# Reading a minibinder interface with a GRAM domain-containing protein

Target, a GRAM domain-containing protein: MEDLRQDEYVIFQRIHANWLRGLEGVGGRLFLTNQRLIFVPHSLNFQTESVQIELWGMSKIEKHQTWGLIPNGIKITLETGHVFKFIVWNRSKIIREIIYAKRTDDIIPG

Starting minibinder, 87 residues: GLSPAQRRLIRRLKRILKRLIRRLKRKARKKKKKKGKDDEEDLFDTDDPEYDIAFILLNLIFPYVFPGVDTDDMTPEQGFLLILNAP

Modelled complex:
């Protein structure tokens, strides 16, 4: 995983996920810290860059059915209007953990 | 509706996934016996590189093998077991 910040710790790690980039699905692993949601693609995919999403920048986190076909999606909308979509299992638990981490981050100044 | 070609592909991928799941289960059982621990929580070794392959295949075919089944409160391991028991 990428380098952590000084006051950052991992909440969950290595959750198998697909990141939906338009019509393309990128396989990789999802990590949650007290500050960020991080997606690290597998080295064999066409996409090699990680995705890092600040918890404070998320405006909406919701269940999503991708293209009306893939029922296990999570859609994260940023305050900027940018959207990230992931396919995961145990979606309810993952959403709860992201929401809890975001709320905890809002409480701790700084 | 799936086309006949899509249905044939799903059946082939399902057979491949079943073999992979059985292999993962065998490897995890051997690992548990070697440690001398009866840890039923770890039916599969998530650090096994073949687990990543199985997960990709699972996401690809599960909605077509089990249409309408909700994965919101289901682990990938439960999905693997459902695939194993599919006709």
């Amino acid at each position: 995983m990428e380098d952590l910040r000084q006051d950052e710790y991992v909440i969950f790690q290595r959750i198998h996920a697909n990141w939906l980039r338009g019509l393309e699905g990128v396989g990789g692993r999802l990590f949650l810290t007290n500050q960020r949601l991080i997606f690290v693609p597998h080295s064999l995919n066409f996409q090699t860059e990680s995705v890092q999403i600040e918890l404070w920048g998320m405006s909406k986190i919701e269940k999503h059915q991708t293209w009306g076909l893939i029922p296990n999606g999570i859609k994260i909308t940023l305050e900027t209007g940018h959207v990230f979509k992931f396919i995961v299992w145990n979606r309810s638990k993952i959403i709860r953990e992201i929401i809890y981490a975001k709320r905890t981050d809002d409480i701790i100044p700084g | 509706g799936l086309s006949p070609a899509q249905r044939r592909l799903i059946r082939r991928l399902k057979r491949i996934l079943k073999r992979l799941i059985r292999r993962l289960k065998r490897k995890a059982r051997k690992k548990k016996k070697k440690k001398g621990k009866d840890d039923e929580e770890d039916l599969f070794d998530t650090d096994d590189p073949e687990y990543d392959i199985a997960f990709i295949l699972l996401n690809l075919i599960f909605p077509y093998v089990f249409p309408g089944v909700d994965t919101d409160d289901m682990t990938p391991e439960q999905g693997f077991l459902l695939i194993l028991n599919a006709p």

The binder's second helix lies across target strands bearing His16, Ala17 and Ile87. The following loop pairs with the backbone of target Asn90, Arg91 and Ser92, and several binder side chains gather around target Trp89.

All complexes here are modelled, and all binding outcomes are predictions rather than measurements. Each mutant is made from and compared with the current lead, initially the starting design. Residues belong to the binder unless assigned to the target.

## Around target Trp89, and the supporting helices

Problem: Is F55T+T71Y+P76T predicted to favour or disfavour binding?

Solution: It is predicted to disfavour binding. Phe55 in helix 2, loop residue Thr71 and Pro76 in helix 3 all originally touch target Trp89. The mutant cannot be placed reliably, and no single replacement can be blamed.

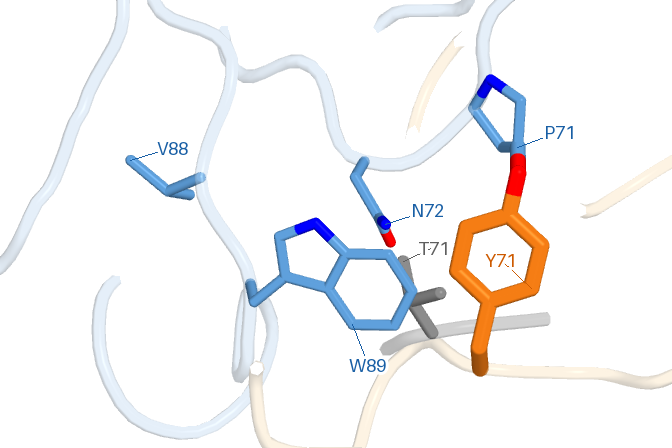
T71Y beside target Asn72 and Trp89, with the old side chain gray, the new one orange and target residues blue. Each close-up shows one of several predicted models, with close polar atoms joined by dashes; the text counts only contacts that most of the models share.

Problem: Is predicted binding gained or reduced with L9I?

Solution: Neither; predicted binding is about unchanged. Leucine and isoleucine are similarly hydrophobic, and neither steadily contacts the target from this helix 1 position.

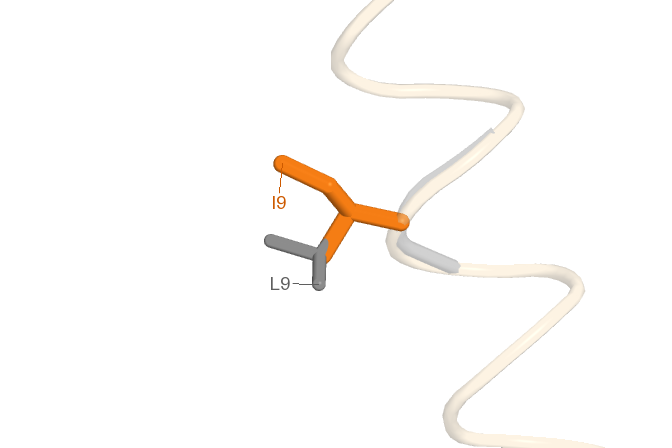
L9I, with the two binders superimposed.

Problem: Would you expect M74L to destabilise the complex?

Solution: No, stability likely stays the same. Leucine preserves this loop position's packing against target Trp89 and its backbone hydrogen bond with target Asn90.

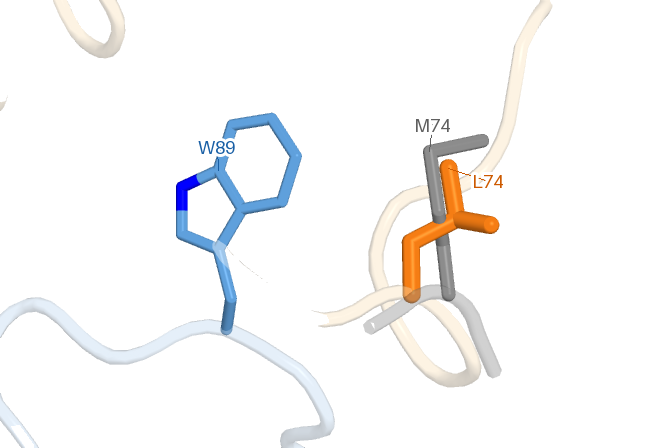
M74L beside target Trp89.

Problem: Would F55N be expected to raise or lower binding?

Solution: Neither, in the prediction. Asparagine retains contact with target His16 but gives up target Ala17 and Trp89. The contacts do not explain why that loss is tolerated.

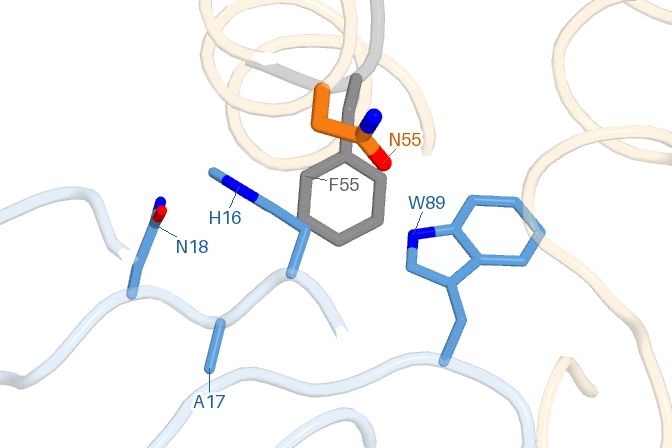
F55N among target His16, Ala17, Asn18 and Trp89.

Problem: Is D47T+F55R+D72I expected to hurt how this binder sticks?

Solution: Yes, it is predicted to hurt badly, and no dependable pose emerges. Loop residue Asp47 originally pairs with target Arg14, and Asp72 with target Lys63 and Arg91. Removing both acids while making Phe55 positive plausibly clashes with this basic surface, though the effects are inseparable.

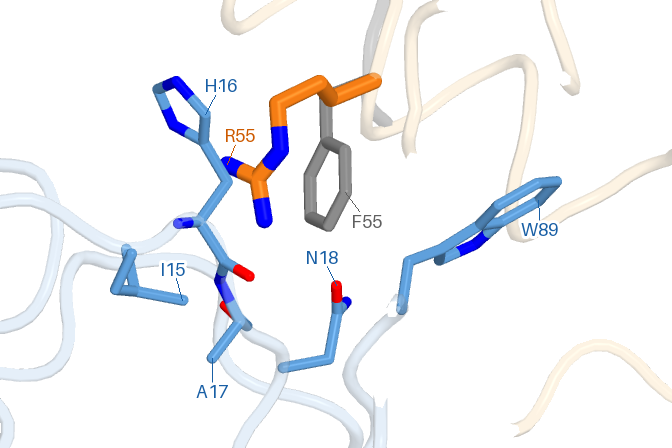
F55R overlaid on the lead's pose, near target His16, Ala17 and Trp89.

Problem: A quick check on Q78E: gain, loss or wash?

Solution: A predicted wash. Neither glutamine nor glutamate makes lasting target contact from this helix 3 position.

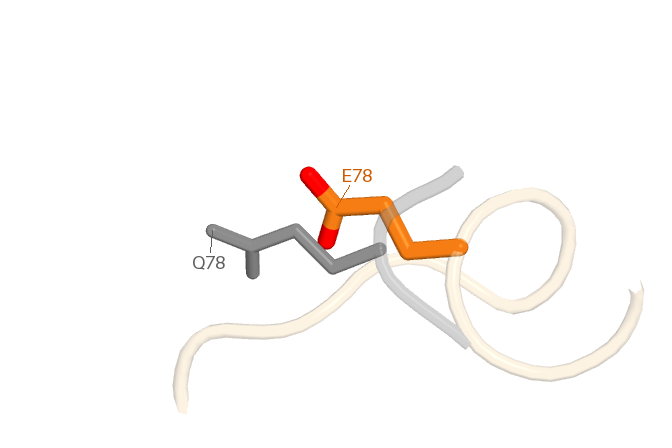
The replacement Q78E.

Problem: Does N59Y favour or disfavour modelled binding?

Solution: It disfavours predicted binding. Asn59 in helix 2 rests against target Ile87 and hydrogen-bonds to target Trp89. Tyrosine may be too bulky here, but the mutant's placement is uncertain.

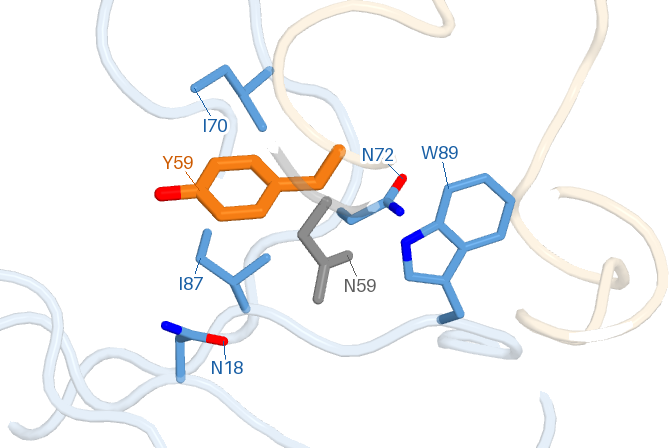
N59Y near target Asn72, Ile87 and Trp89.

## The loops flanking helix 2

Problem: Is modelled binding gained or reduced with T46N?

Solution: Neither, by prediction, so the starting design remains the lead. Thr46 only grazes target Arg14, His16 and Arg29. Asn46 adds backbone hydrogen bonds to the latter two without evident benefit.

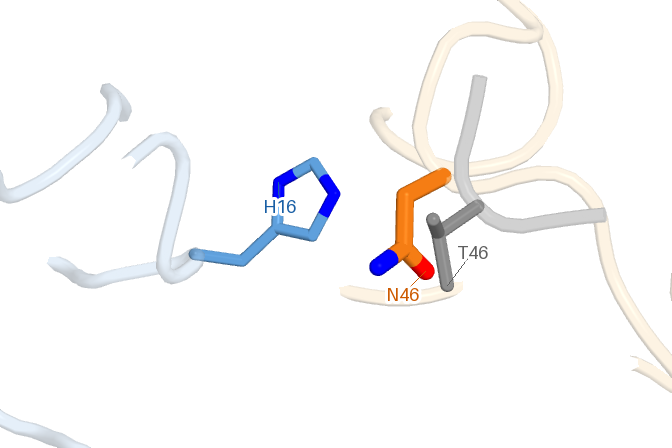
T46N beside target His16.

Problem: Would you expect D73N to destabilise the complex?

Solution: No, the complex is predicted to be greatly stabilised, and this mutant becomes the current lead. Asp73 merely brushes target Asn90 and Ser92, and Asn73 only the former, so the effect may be indirect. Phe55 now reaches target Ile87 and Val88, and Thr46 hydrogen-bonds to target Arg29. Meanwhile, Asp47 loses its salt bridge and Asn59 its hydrogen bond to target Trp89.

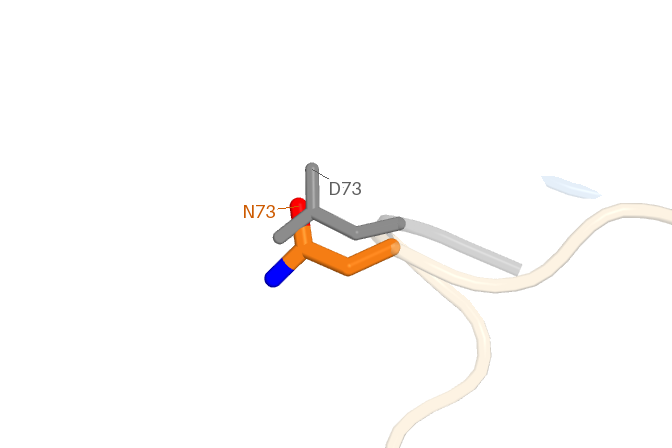
D73N, with the two binders superimposed.

Problem: Would K25I+L43I+D48S be expected to raise or lower binding?

Solution: It is predicted to lower it. Position 25 in helix 1 and loop positions 43 and 48 lack steady target contacts before and after. Elsewhere, Asp52 loses its hydrogen bond to target His16 as several contacts shift, suggesting an indirect effect.

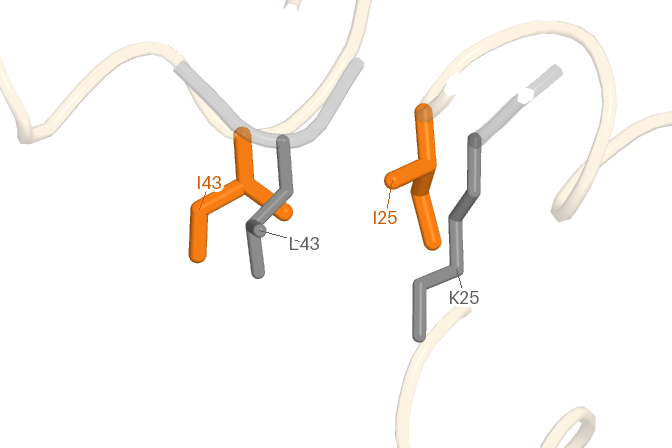
The replacements K25I and L43I.

Problem: Is D48S alone expected to hurt how this binder sticks?

Solution: Yes, it is predicted to hurt, although neither side chain steadily touches the target. Asn59 and Leu60 lose packing against target Asn72 and Ile70, respectively. Asp48 may help through loop shape or longer-range charge attraction.

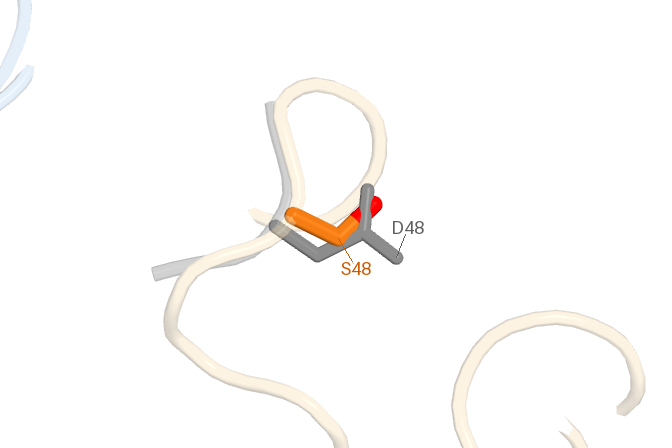
The replacement D48S.

## The binding face of helix 2

Problem: A quick check on F62R: gain, loss or wash?

Solution: A large predicted loss, with no trustworthy pose. Phe62 lies against target Trp89, and flexible, charged arginine is probably a poor substitute for that aromatic packing.

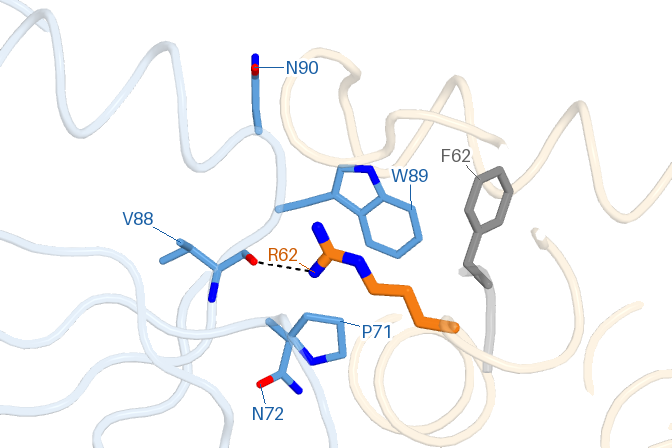
F62R near target Pro71, Val88 and Trp89.

Problem: Does F55Q favour or disfavour computed binding?

Solution: It strongly disfavours predicted binding. Phe55 now touches target His16, Ala17, Ile87, Val88 and Trp89, whereas glutamine keeps only the histidine. The similarly polar F55N is tolerated in the starting design, so the ring may matter more in this lead, where it packs more extensively.

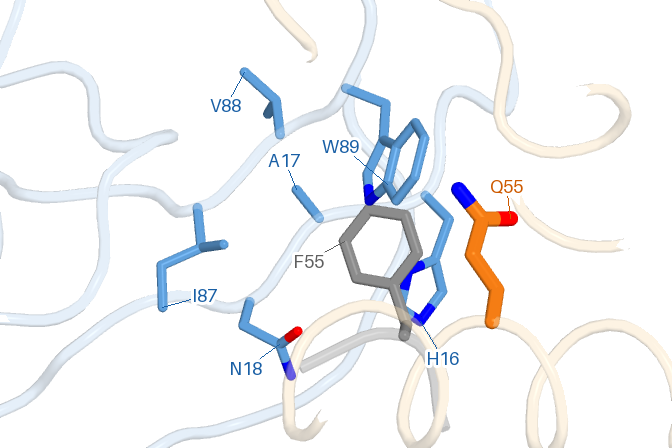
F55Q among target His16, Ala17, Ile87, Val88 and Trp89.

Problem: Is computed binding gained or reduced with D52L?

Solution: Sharply reduced, in the prediction. Asp52 hydrogen-bonds to target His16 and His42. Leucine settles against target Gly27 and His42, but its side chain cannot hydrogen-bond, which probably leaves these polar partners unsatisfied.

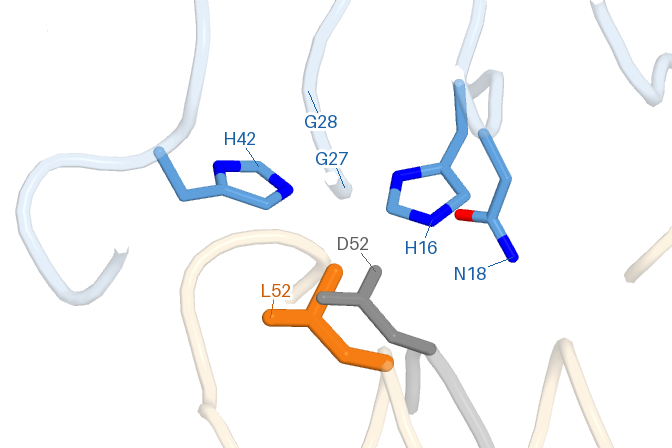
D52L near target His16, Gly27 and His42.

## The rim and its polar contacts

Problem: Would you expect T46E+F62Y+M74E to destabilise the complex?

Solution: Yes, it is likely destabilised. Glu46 turns a hydrogen bond with target Arg29 into a salt bridge, and Tyr62 still meets target Trp89. However, Glu74 loses methionine's packing and backbone bonds around target Trp89 and Asn90. That loss may contribute, but it is not tested separately.

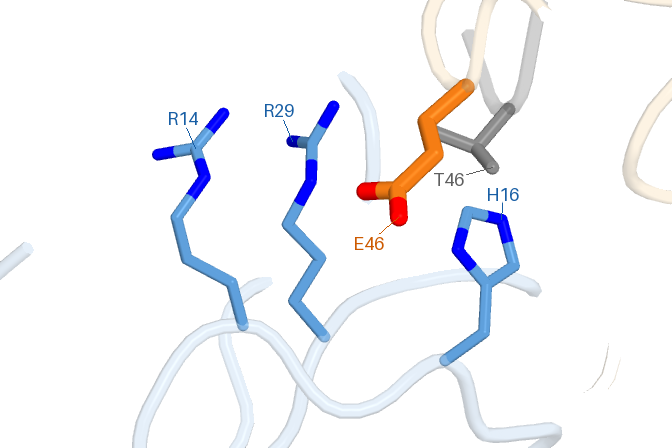
T46E beside target Arg14, His16 and Arg29.

Problem: Would D72Y be expected to raise or lower binding?

Solution: It is predicted to lower it. Tyrosine keeps the backbone bond to target Asn90 and packing against target Ser92 and Lys93. This lead's salt bridge to target Arg96 becomes a hydrogen bond, and a bond to the backbone of target Lys93 disappears. Negative charge seems better suited to this basic patch.

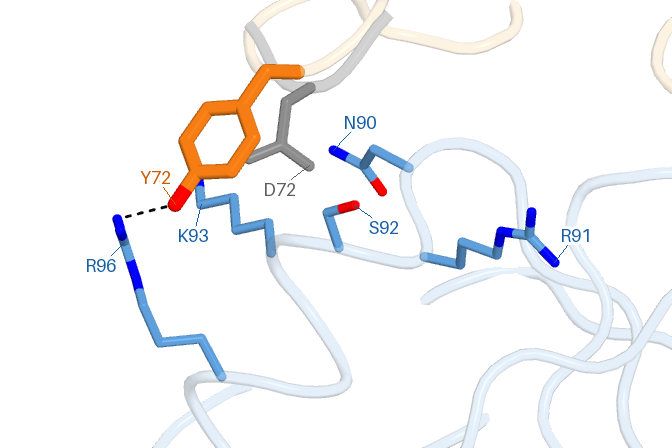
D72Y near target Asn90, Ser92, Lys93 and Arg96.

Problem: Is K25I+L60K+T71A expected to hurt how this binder sticks?

Solution: Yes, weaker binding is predicted. Lys60 in helix 2 abandons leucine's hydrophobic contacts with target Leu69 and Ile70. Ala71 still touches target Trp89 but lacks the hydroxyl that bonds to its backbone. Position 25 stays out of steady contact, and each replacement's share is unresolved.

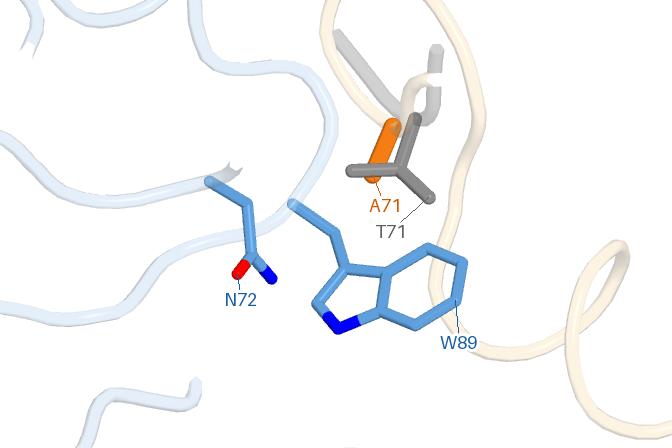
T71A near target Asn72 and Trp89, with the binders superimposed.

Problem: A quick check on E50L+I56R+Q78E: gain, loss or wash?

Solution: A predicted gain, and all three replacements enter the current lead. Arg56 in helix 2 keeps isoleucine's contact with target Asn18 and adds a hydrogen bond to the backbone of target Gly25. Asp47 also regains its salt bridge with target Arg14. Positions 50 and 78 make no steady target contact, so arginine's reach is a plausible explanation, though no mutant isolates it.

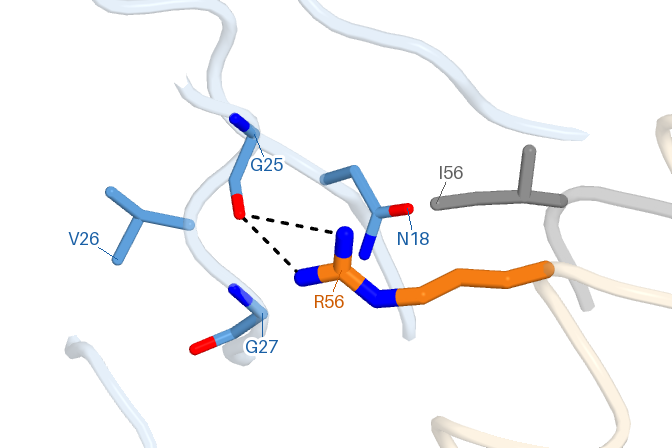
I56R beside target Asn18, Gly25, Val26 and Gly27.

Problem: Is D52A predicted to favour or disfavour binding?

Solution: It disfavours modelled binding. Alanine still touches target His42 but forfeits aspartate's hydrogen bonds to target His16 and Asn18. Like D52L, this suggests that packing alone is insufficient here.

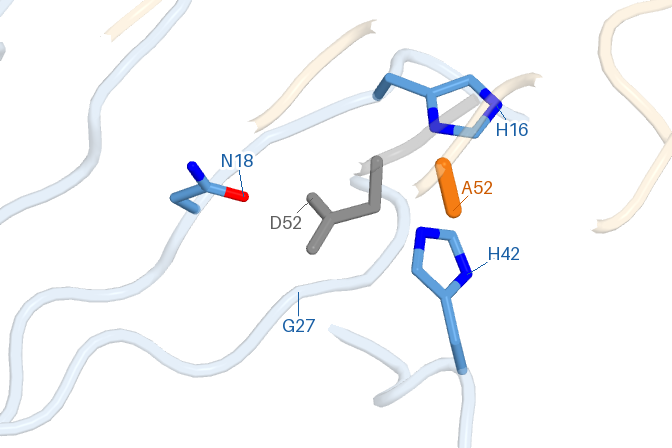
D52A near target His16, Asn18 and His42.

## The whole interface

The best design overall carries E50L+I56R+D73N+Q78E and is predicted to bind far better than the start, with a confidently modelled interface.

Its sequence: GLSPAQRRLIRRLKRILKRLIRRLKRKARKKKKKKGKDDEEDLFDTDDPLYDIAFRLLNLIFPYVFPGVDTDNMTPEEGFLLILNAP

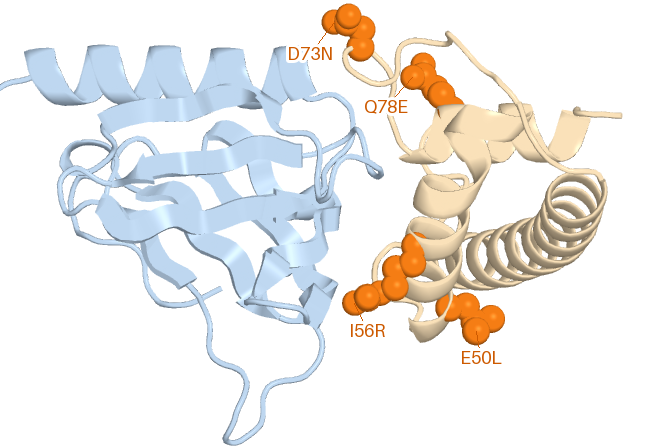
The final complex, with the target pale blue, the binder pale orange and side chains that differ from the start as orange spheres.

The predictions favour a hydrophobic cradle for target Trp89, formed by Phe55, Leu58, Phe62, Met74 and Pro76. Aromatic rings suit 55 and 62, while leucine can serve at 74. Nearby, they favour compact, polar Asn59 and a loop whose positions 71, 72 and 74 pair with the target backbone.

Around this core, they favour Asp52 for hydrogen bonding to target His16 and its neighbours, and Asp72 facing the basic patch. Asn73 and Asp48 are preferred despite little direct contact, and Arg56 is supported as part of a combination. They argue against nonpolar side chains at 52, tyrosine at 59 or 72, arginine at 62, and glutamine in place of a well-packed Phe55.